# Side-chain substitutions in a minibinder against Vibrio ThiS

Target, the sulfur carrier protein ThiS from Vibrio: MLITVSVNGVTQQIKSQSTLTSLQHEFDLPTVGCVFAINDQIIPKGLWKTQQLCEGDQISLFQAIAGG

Starting design, a 94-residue minibinder: SLVNRELAREAERFKKEYGAEKIDLTARLQEISPGVYRIVLSVGGEEYYMPLEFPKEDAFKLAITFLKTGPRNKMSEEELRAMLAAFGFKPLNQ

Predicted complex (target, then binder):
């Protein structure tokens, strides 16, 4: 089953029961030096594996400049 | 700066919107080099910084998200400081 979410304003179709961690794998998103919010709620890293995504979720990904 | 005045206005707006006017939570951005910004949050008059840096627009949006999250969840100062710790914020020694 697919659900529709947005990532930084770009609509994506993903499997139901997806998490932020599974989203990172599917779209090759950064796993360090970044911050996620869902529907303007800040999500700590400890919840990325368990926070299930829902139909219509608006996901914000903030990638830090520092790194290297 | 203009962005920090906007953050101050938004901090007050969220506190009113969510009925959490007693929350002592504000934000400002520090430009540590051209185009590179660090987020500073103030909780109970004490400042903390996130040891990650972002472009201006991202830093602003992320600061706004923190300023909304606290009041929306009616966080106490203890809960606010726990949130900051969870995101790796460190005391800003000035």
């Amino acid at each position: 089953m697919l659900i529709t979410v947005s990532v930084n304003g770009v609509t994506q179709q993903i499997k139901s029961q997806s998490t932020l961690t599974s989203l990172q794998h599917e779209f090759d998103l950064p796993t360090v030096g970044c911050v996620f919010a869902i529907n303007d709620q800040i999500i700590p890293k400890g919840l990325w594996k368990t926070q299930q995504l829902c139909e219509g979720d608006q996901i914000s990904l903030f990638q830090a400049i520092a790194g290297g | 700066s203009l962005v920090n005045r906007e953050l101050a206005r938004e901090a007050e707006r969220f506190k009113k919107e969510y009925g959490a006017e007693k929350i002592d939570l504000t934000a400002r951005l520090q430009e540590i080099s051209p185009g590179v910004y660090r987020i500073v949050l103030s909780v109970g008059g004490e400042e903390y910084y996130m040891p990650l840096e972002f472009p201006k627009e991202d830093a602003f949006k992320l600061a706004i998200t923190f300023l909304k999250t606290g009041p929306r969840n009616k966080m106490s100062e203890e809960e606010l400081r726990a949130m900051l710790a969870a995101f790796g914020f460190k005391p800003l020694n000035q």

The site on ThiS comprised strand residues Val35, Ala37, Phe62 and Gln63, together with loop residues Gly33, Asn39 through Pro44, Ala64 and Ile65. The starting binder met it mainly through helix 2, the preceding loop and Phe87 of helix 3. All structures and outcomes described here were computed from models of the complex, and none was measured.

Each candidate was made from, and compared with, the best design up to that point, termed the baseline. All substitutions were in the binder.

## Candidate 1: Glu53Tyr + Arg72Lys

Glu53, in the loop before helix 2, formed a backbone-to-backbone hydrogen bond with target Ile65. Arg72, in helix 2, lay against target Asp40 and hydrogen-bonded to Gln41 and to the backbone of Asn39 and Asp40.

The pair was disfavored by the calculation. Tyr53 kept the backbone bond, which needs no particular side chain, but Lys72 only grazed target Asn39 and Gln41. Lysine preserves the charge without arginine's broad array of hydrogen-bond donors, a plausible source of the loss, although neither substitution was tested alone.

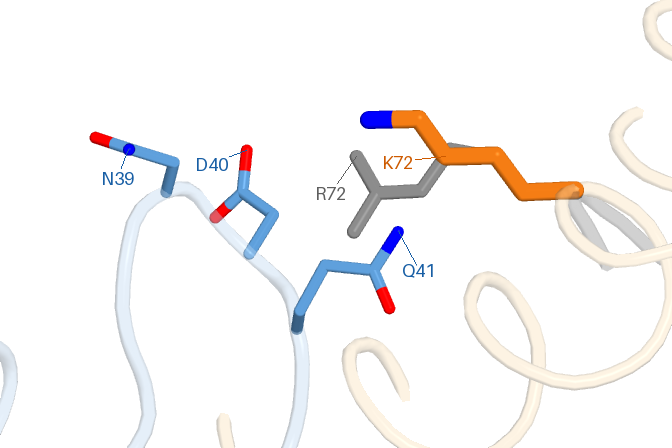
Arg72Lys beside target Asn39, Asp40 and Gln41, with the old side chain in gray, the new one in orange and target residues in blue. Only one of the repeated predictions is pictured each time, with dashes for its possible hydrogen bonds; the text counts only contacts that most of the models share.

## Candidate 2: Glu12Lys + Asn73Tyr

Glu12, in helix 1, had no stable contact with ThiS, while Asn73, in helix 2, hydrogen-bonded to target Gln41.

The modelled interaction got weaker. Tyr73 still bonded to Gln41 and also packed against it, and binder Asp58 gained contact with target Phe62. However, Arg72 lost its bond to the target Asn39 backbone. The bulky ring may have disturbed its neighbor, though the charge reversal at Lys12, still out of contact, could also have contributed.

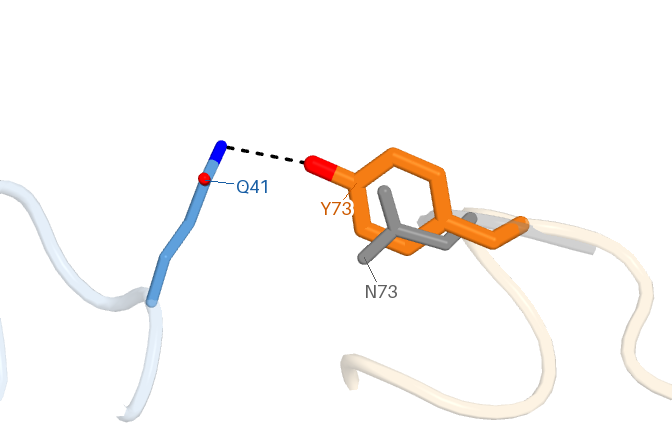
Asn73Tyr shown with target Gln41.

## Candidate 3: Thr69Val + Arg72Lys

Thr69, in helix 2, lightly touched target Asp40, Gln41 and Ile42. One turn along, Arg72 made its hydrogen bonds to the same target loop.

This candidate underperformed in silico. Val69 merely brushed Asp40 and Gln41, Lys72 held no lasting contact, and binder Asn73 lost its bond to Gln41. The likely cost was the loss of polar attachment to this loop, with nothing substantial gained in packing.

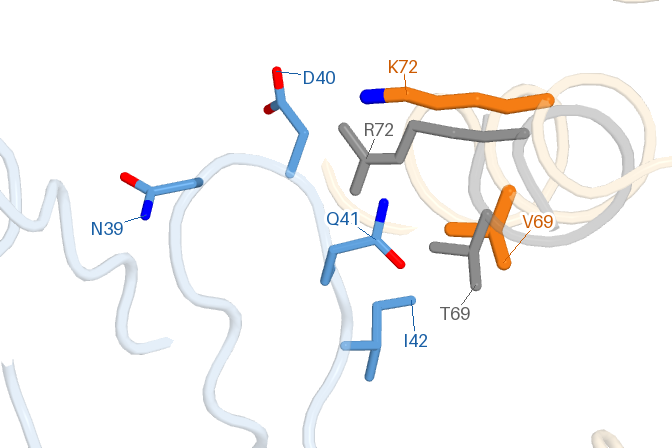
Thr69Val and Arg72Lys alongside target Asn39, Asp40, Gln41 and Ile42.

## Candidate 4: Leu52Ala + Arg72Lys

Leu52, in the loop following strand 3, rested on target Gly33 and Ala64. Its substitution was combined with that of Arg72, the partner of target Asn39, Asp40 and Gln41.

Predicted affinity was lower. Ala52 scarcely reached Ala64, binder Met50 came away from target Val35, and Lys72 again made only glancing contacts. Nonpolar packing and hydrogen bonds were lost together, so their separate costs could not be assigned.

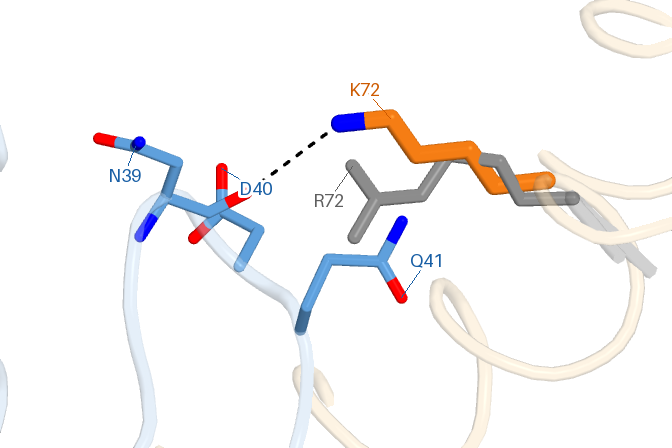
Arg72Lys near target Asn39, Asp40 and Gln41.

## Candidate 5: Met50Gln + Leu52Pro

Met50, in strand 3, packed against target Val35, and Leu52 covered the nearby Gly33 and Ala64.

The design was predicted to bind far more weakly, and no reliable binding geometry emerged from which to read contacts. Glutamine brings a polar amide to a nonpolar patch, while proline restricts the backbone just before the bond from residue 53 to target Ile65. Either could have been responsible. The starting design remained the baseline.

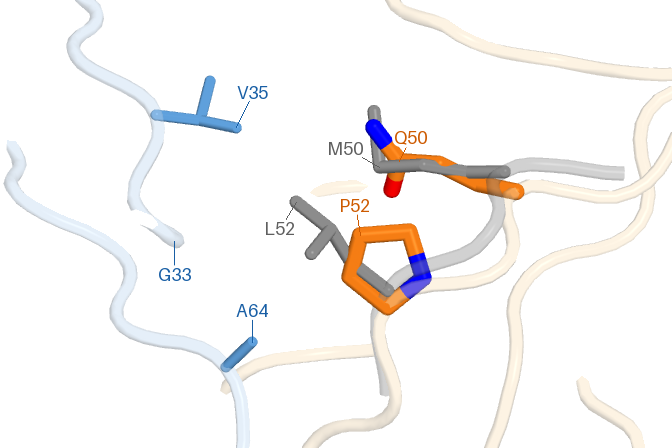
Met50Gln and Leu52Pro with target Gly33, Val35 and Ala64.

## Candidate 6: Asp58Gln + Thr65Val

Both positions lay in helix 2. Asp58 was in marginal contact with target Phe62, and Thr65 packed against target Asp40 and Ile42.

The calculation favored this candidate, which became the baseline. Val65 kept threonine's contacts and added Phe62, while Gln58 touched that ring only lightly. Valine has threonine's shape with a methyl in place of the hydroxyl, which should suit a position between isoleucine and phenylalanine. Removing the charge at 58 may also have helped, and the two effects were not separated.

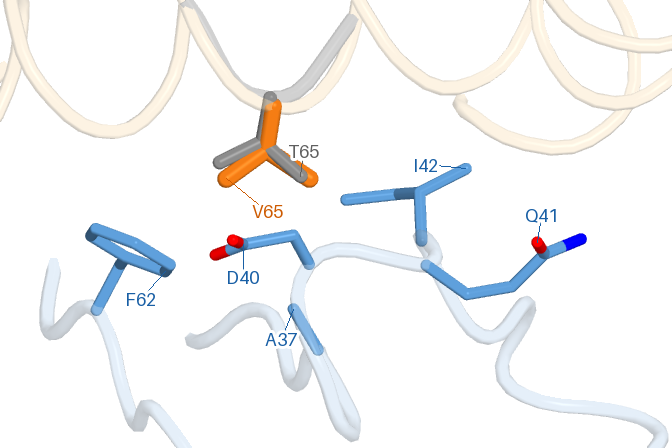
Thr65Val among target Ala37, Asp40, Gln41, Ile42 and Phe62.

## Candidate 7: Gly88Glu

Gly88 sat in the loop after helix 3 and had no persistent contact with the target.

With this single substitution, the modelled interaction got stronger, and Glu88 was carried forward. It made no steady contact either, so the contacts did not explain the gain. An effect on overall charge or on the backbone next to binder Phe87 was possible but unproven.

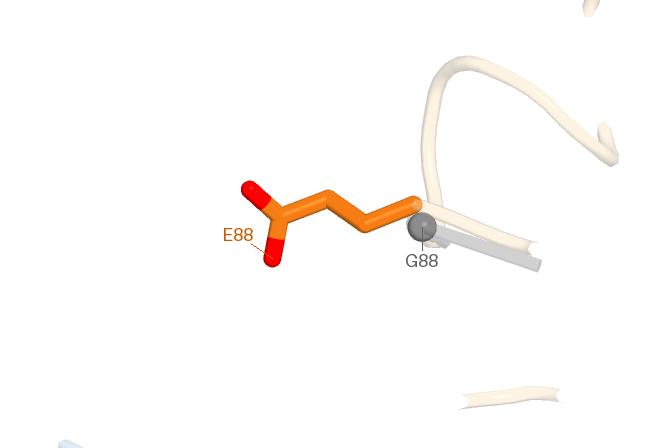
Gly88Glu, with no target residue near enough to be drawn.

## Candidate 8: Pro55Thr + Ala86Glu

Pro55, in the loop before helix 2, packed against target Ile65. Ala86, in helix 3, just reached target Pro44.

Predicted affinity was essentially unchanged, and the baseline was kept. Thr55 maintained the Ile65 contact, and the longer Glu86 packed on Pro44. Binder Val65 also regained contact with target Phe62, which came and went between models. The additional packing brought no net benefit in this combination.

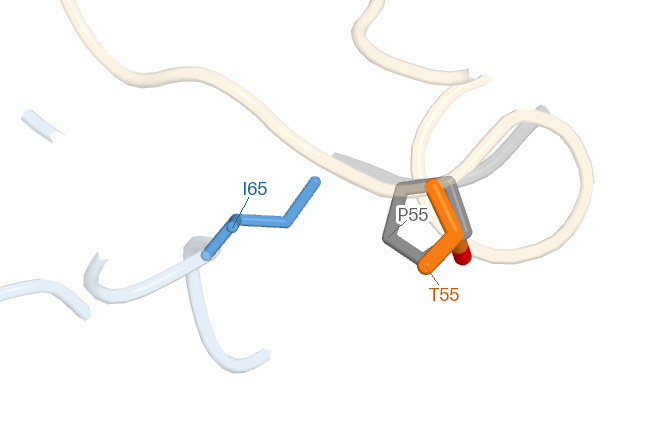
Pro55Thr next to target Ile65.

## Candidate 9: Gln30Glu + Pro55Thr

Gln30, in strand 1, had no regular partner on ThiS. Its substitution was paired with that of Pro55, which lay against target Ile65.

In silico, the candidate performed about as well as the baseline and was not adopted. Glu30 stayed out of contact, Thr55 again packed on Ile65, and binder Val65 again met target Phe62. This suggested that the contact at 55 did not depend on proline's ring.

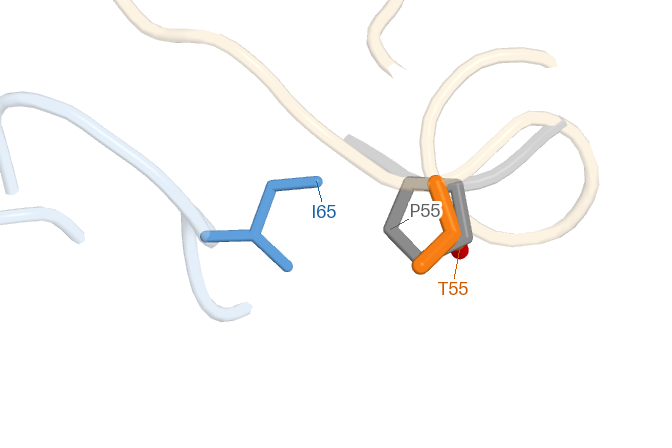
Pro55Thr and its target neighbor Ile65.

## Candidate 10: Pro71Leu + Ala86Glu

Pro71, in helix 2, made no consistent target contact, and Ala86 had only a faint one with target Pro44.

This design was predicted to bind more tightly and became the baseline. Glu86 packed on Pro44, while Leu71 remained off the interface. Elsewhere in helix 2, Val65 picked up target Ala37 and Phe62, and Arg72 recovered its packing on Asp40.

Proline cannot donate a helical backbone hydrogen bond, so replacing it may have let the helix settle against the target. Ala86Glu had brought no net gain in candidate 8, which hinted at a role for Leu71, but Pro71Leu was never tested alone.

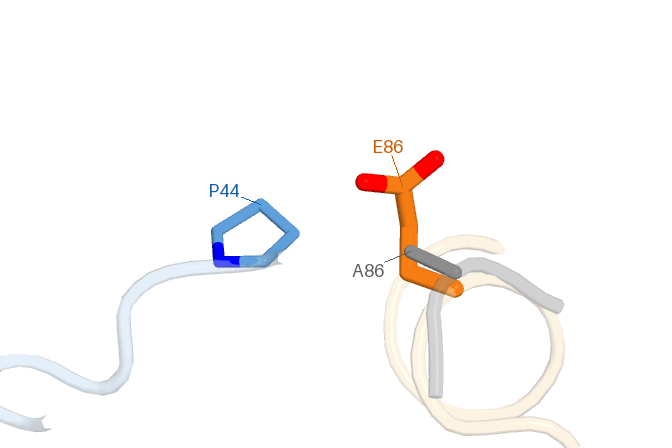
Ala86Glu beside target Pro44.

## Candidate 11: Pro55Tyr + Glu86Asn

In the new baseline, Pro55 packed against target Ile65 and Glu86 against target Pro44.

The calculation showed no clear preference, so the baseline stood. Tyr55 and Asn86 each kept the same partner, suggesting latitude in side-chain size at both positions. Binder Gln58 lost a hydrogen bond it had by then formed to the target Gln63 backbone, Val65 left Ala37, and Arg72 no longer packed on Asp40, all without evident net cost.

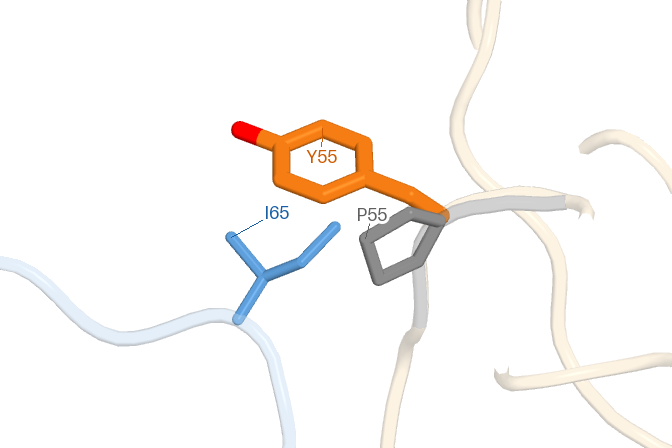
Pro55Tyr against target Ile65.

## Candidate 12: Glu86Asp

This substitution shortened the helix 3 side chain that lay on target Pro44 while retaining its charge.

The modelled interaction was about as strong as before, and Glu86 was retained. Asp86 still reached Pro44, although binder Val65 lost contact with target Ala37. Glutamate's extra methylene was apparently unnecessary.

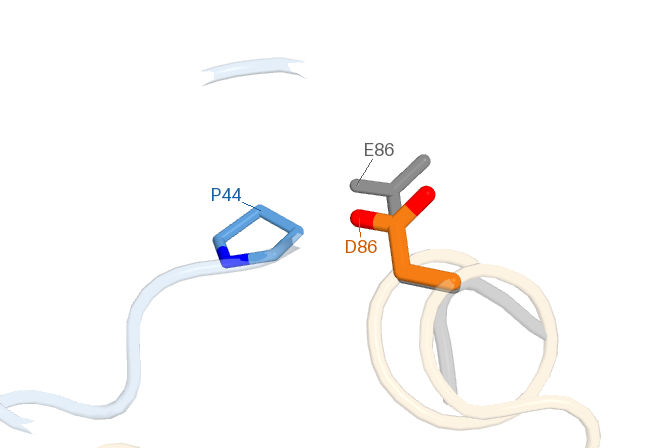
Glu86Asp shown with target Pro44.

## Candidate 13: Met50Phe + Thr69Ile

Met50 by now only skimmed target Val35. Thr69 had become more engaged, packing on target Ile42 and hydrogen-bonding to the backbone of Asp40 and Ile42.

The candidate underperformed the baseline in silico. Phe50 packed on Val35 and Ile69 on Ile42, but the hydrogen bonds from position 69 disappeared. Binder Val65 lost target Ala37 and Phe62, and Arg72 lost its bond to the Asn39 backbone while gaining a salt bridge with Asp40. The missing hydroxyl was a likely contributor, consistent with the earlier valine at 69, although the larger Phe50 could also have shifted the fit.

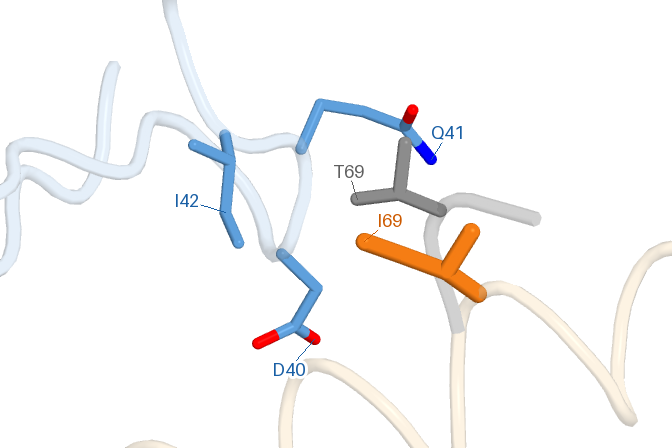
Thr69Ile beside target Asp40, Gln41 and Ile42.

## Candidate 14: Gln58Arg

Gln58, in helix 2, hydrogen-bonded to the backbone of target Gln63.

Predicted affinity stayed about level, leaving the baseline in place. Arg58 bonded instead to the backbone of target Leu61 and packed on Phe62. One backbone partner seemed to substitute for another, with no advantage from the added positive charge.

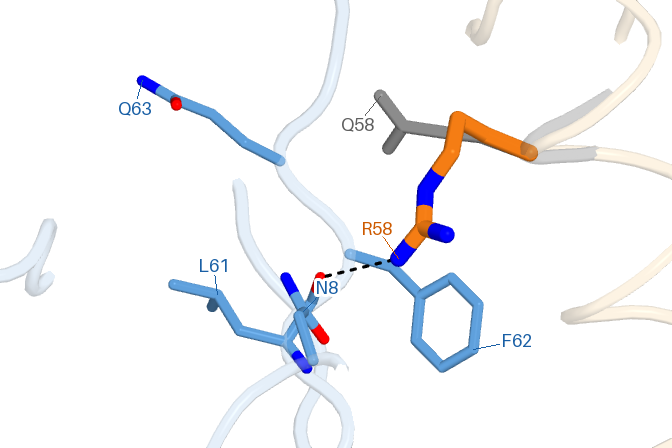
Gln58Arg with target Asn8, Leu61, Phe62 and Gln63.

## Candidate 15: Leu62Arg + Glu86Tyr

Leu62, in helix 2, packed against both Val35 and Phe62 of the target. Glu86 rested on target Pro44.

The pair was strongly disfavored by the calculation, and the binder could not be placed with confidence. Burying a charged arginine against two nonpolar side chains was the more probable cause, since position 86 had accepted several residues. None of those was as large as tyrosine, however, so crowding there remained possible.

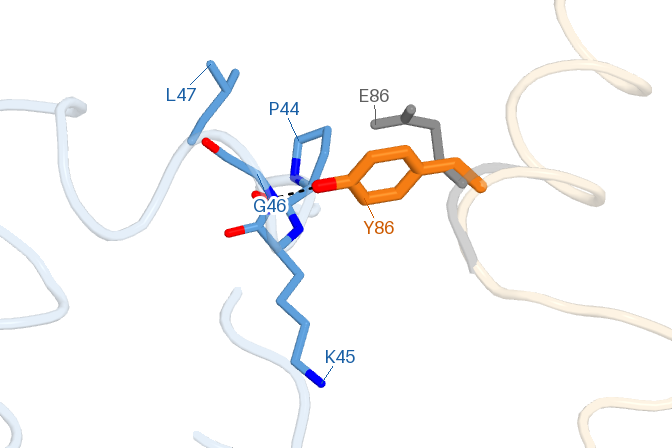
Glu86Tyr near target Pro44, Lys45, Gly46 and Leu47.

## Candidate 16: Lys68Leu + Arg72Gln

Both helix 2 residues packed against target Asp40. Lys68 also formed a salt bridge with it, and Arg72 hydrogen-bonded to the backbone of Asn39 and Asp40.

The design was predicted to bind about as tightly as the baseline, which it did not replace. Leu68 kept the packing without the salt bridge, and Gln72 bonded to target Gln41. Binder Val65 lost target Phe62, and Thr69 lost its bond to the Asp40 backbone.

The two positive charges were therefore dispensable in this combination, perhaps because exposed salt bridges compete with water. Glutamine retained a hydrogen bond to the target loop, which lysine at 72 had never done in the earlier background.

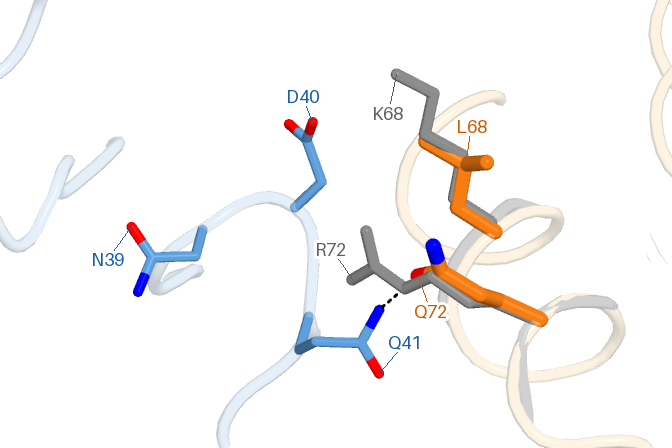
Lys68Leu and Arg72Gln facing target Asn39, Asp40 and Gln41.

## Final design

The best design overall was candidate 10: SLVNRELAREAERFKKEYGAEKIDLTARLQEISPGVYRIVLSVGGEEYYMPLEFPKEQAFKLAIVFLKTGLRNKMSEEELRAMLAEFEFKPLNQ

It carried Asp58Gln + Thr65Val + Pro71Leu + Ala86Glu + Gly88Glu. Its interface was modelled with confidence, and its predicted affinity was much higher than that of the starting design.

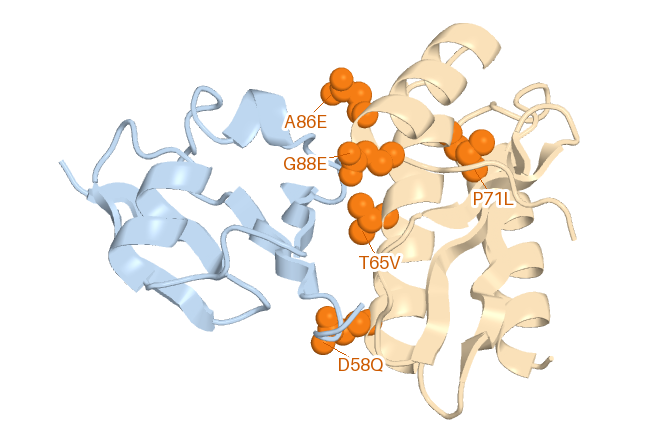
The final complex, with ThiS in pale blue, the binder in pale orange and the side chains that differ from the start as orange spheres.

## What the predictions favored against ThiS

The predictions favored a nonpolar center. Binder Leu62 covered target Val35 and Phe62, and Val65 sat among Ala37, Asp40, Ile42 and Phe62. Binder Phe54, Phe66 and Phe87, never varied, extended this packing over target Phe62 to Ala64 and Ile42 to Pro44. Leu52 and the backbone of residue 53 held the edge at target Ala64 and Ile65.

Along target Asn39 to Ile42, the models favored hydrogen-bonding side chains: a small hydroxyl at binder position 69, arginine or glutamine (the latter tested with Leu68) at 72, and asparagine at 73. Position 55 accepted proline, threonine or tyrosine, 58 glutamine or arginine, and 86 glutamate, aspartate or asparagine. Leu71 and Glu88 came with predicted gains despite lacking steady target contacts.

The substitutions to avoid, all inferred from paired changes, were a charge at 62, alanine or proline at 52, a purely nonpolar side chain at 69, lysine at 72 and tyrosine at 73. Glutamine or phenylalanine at 50 and tyrosine at 86 also appeared only in disfavored pairs.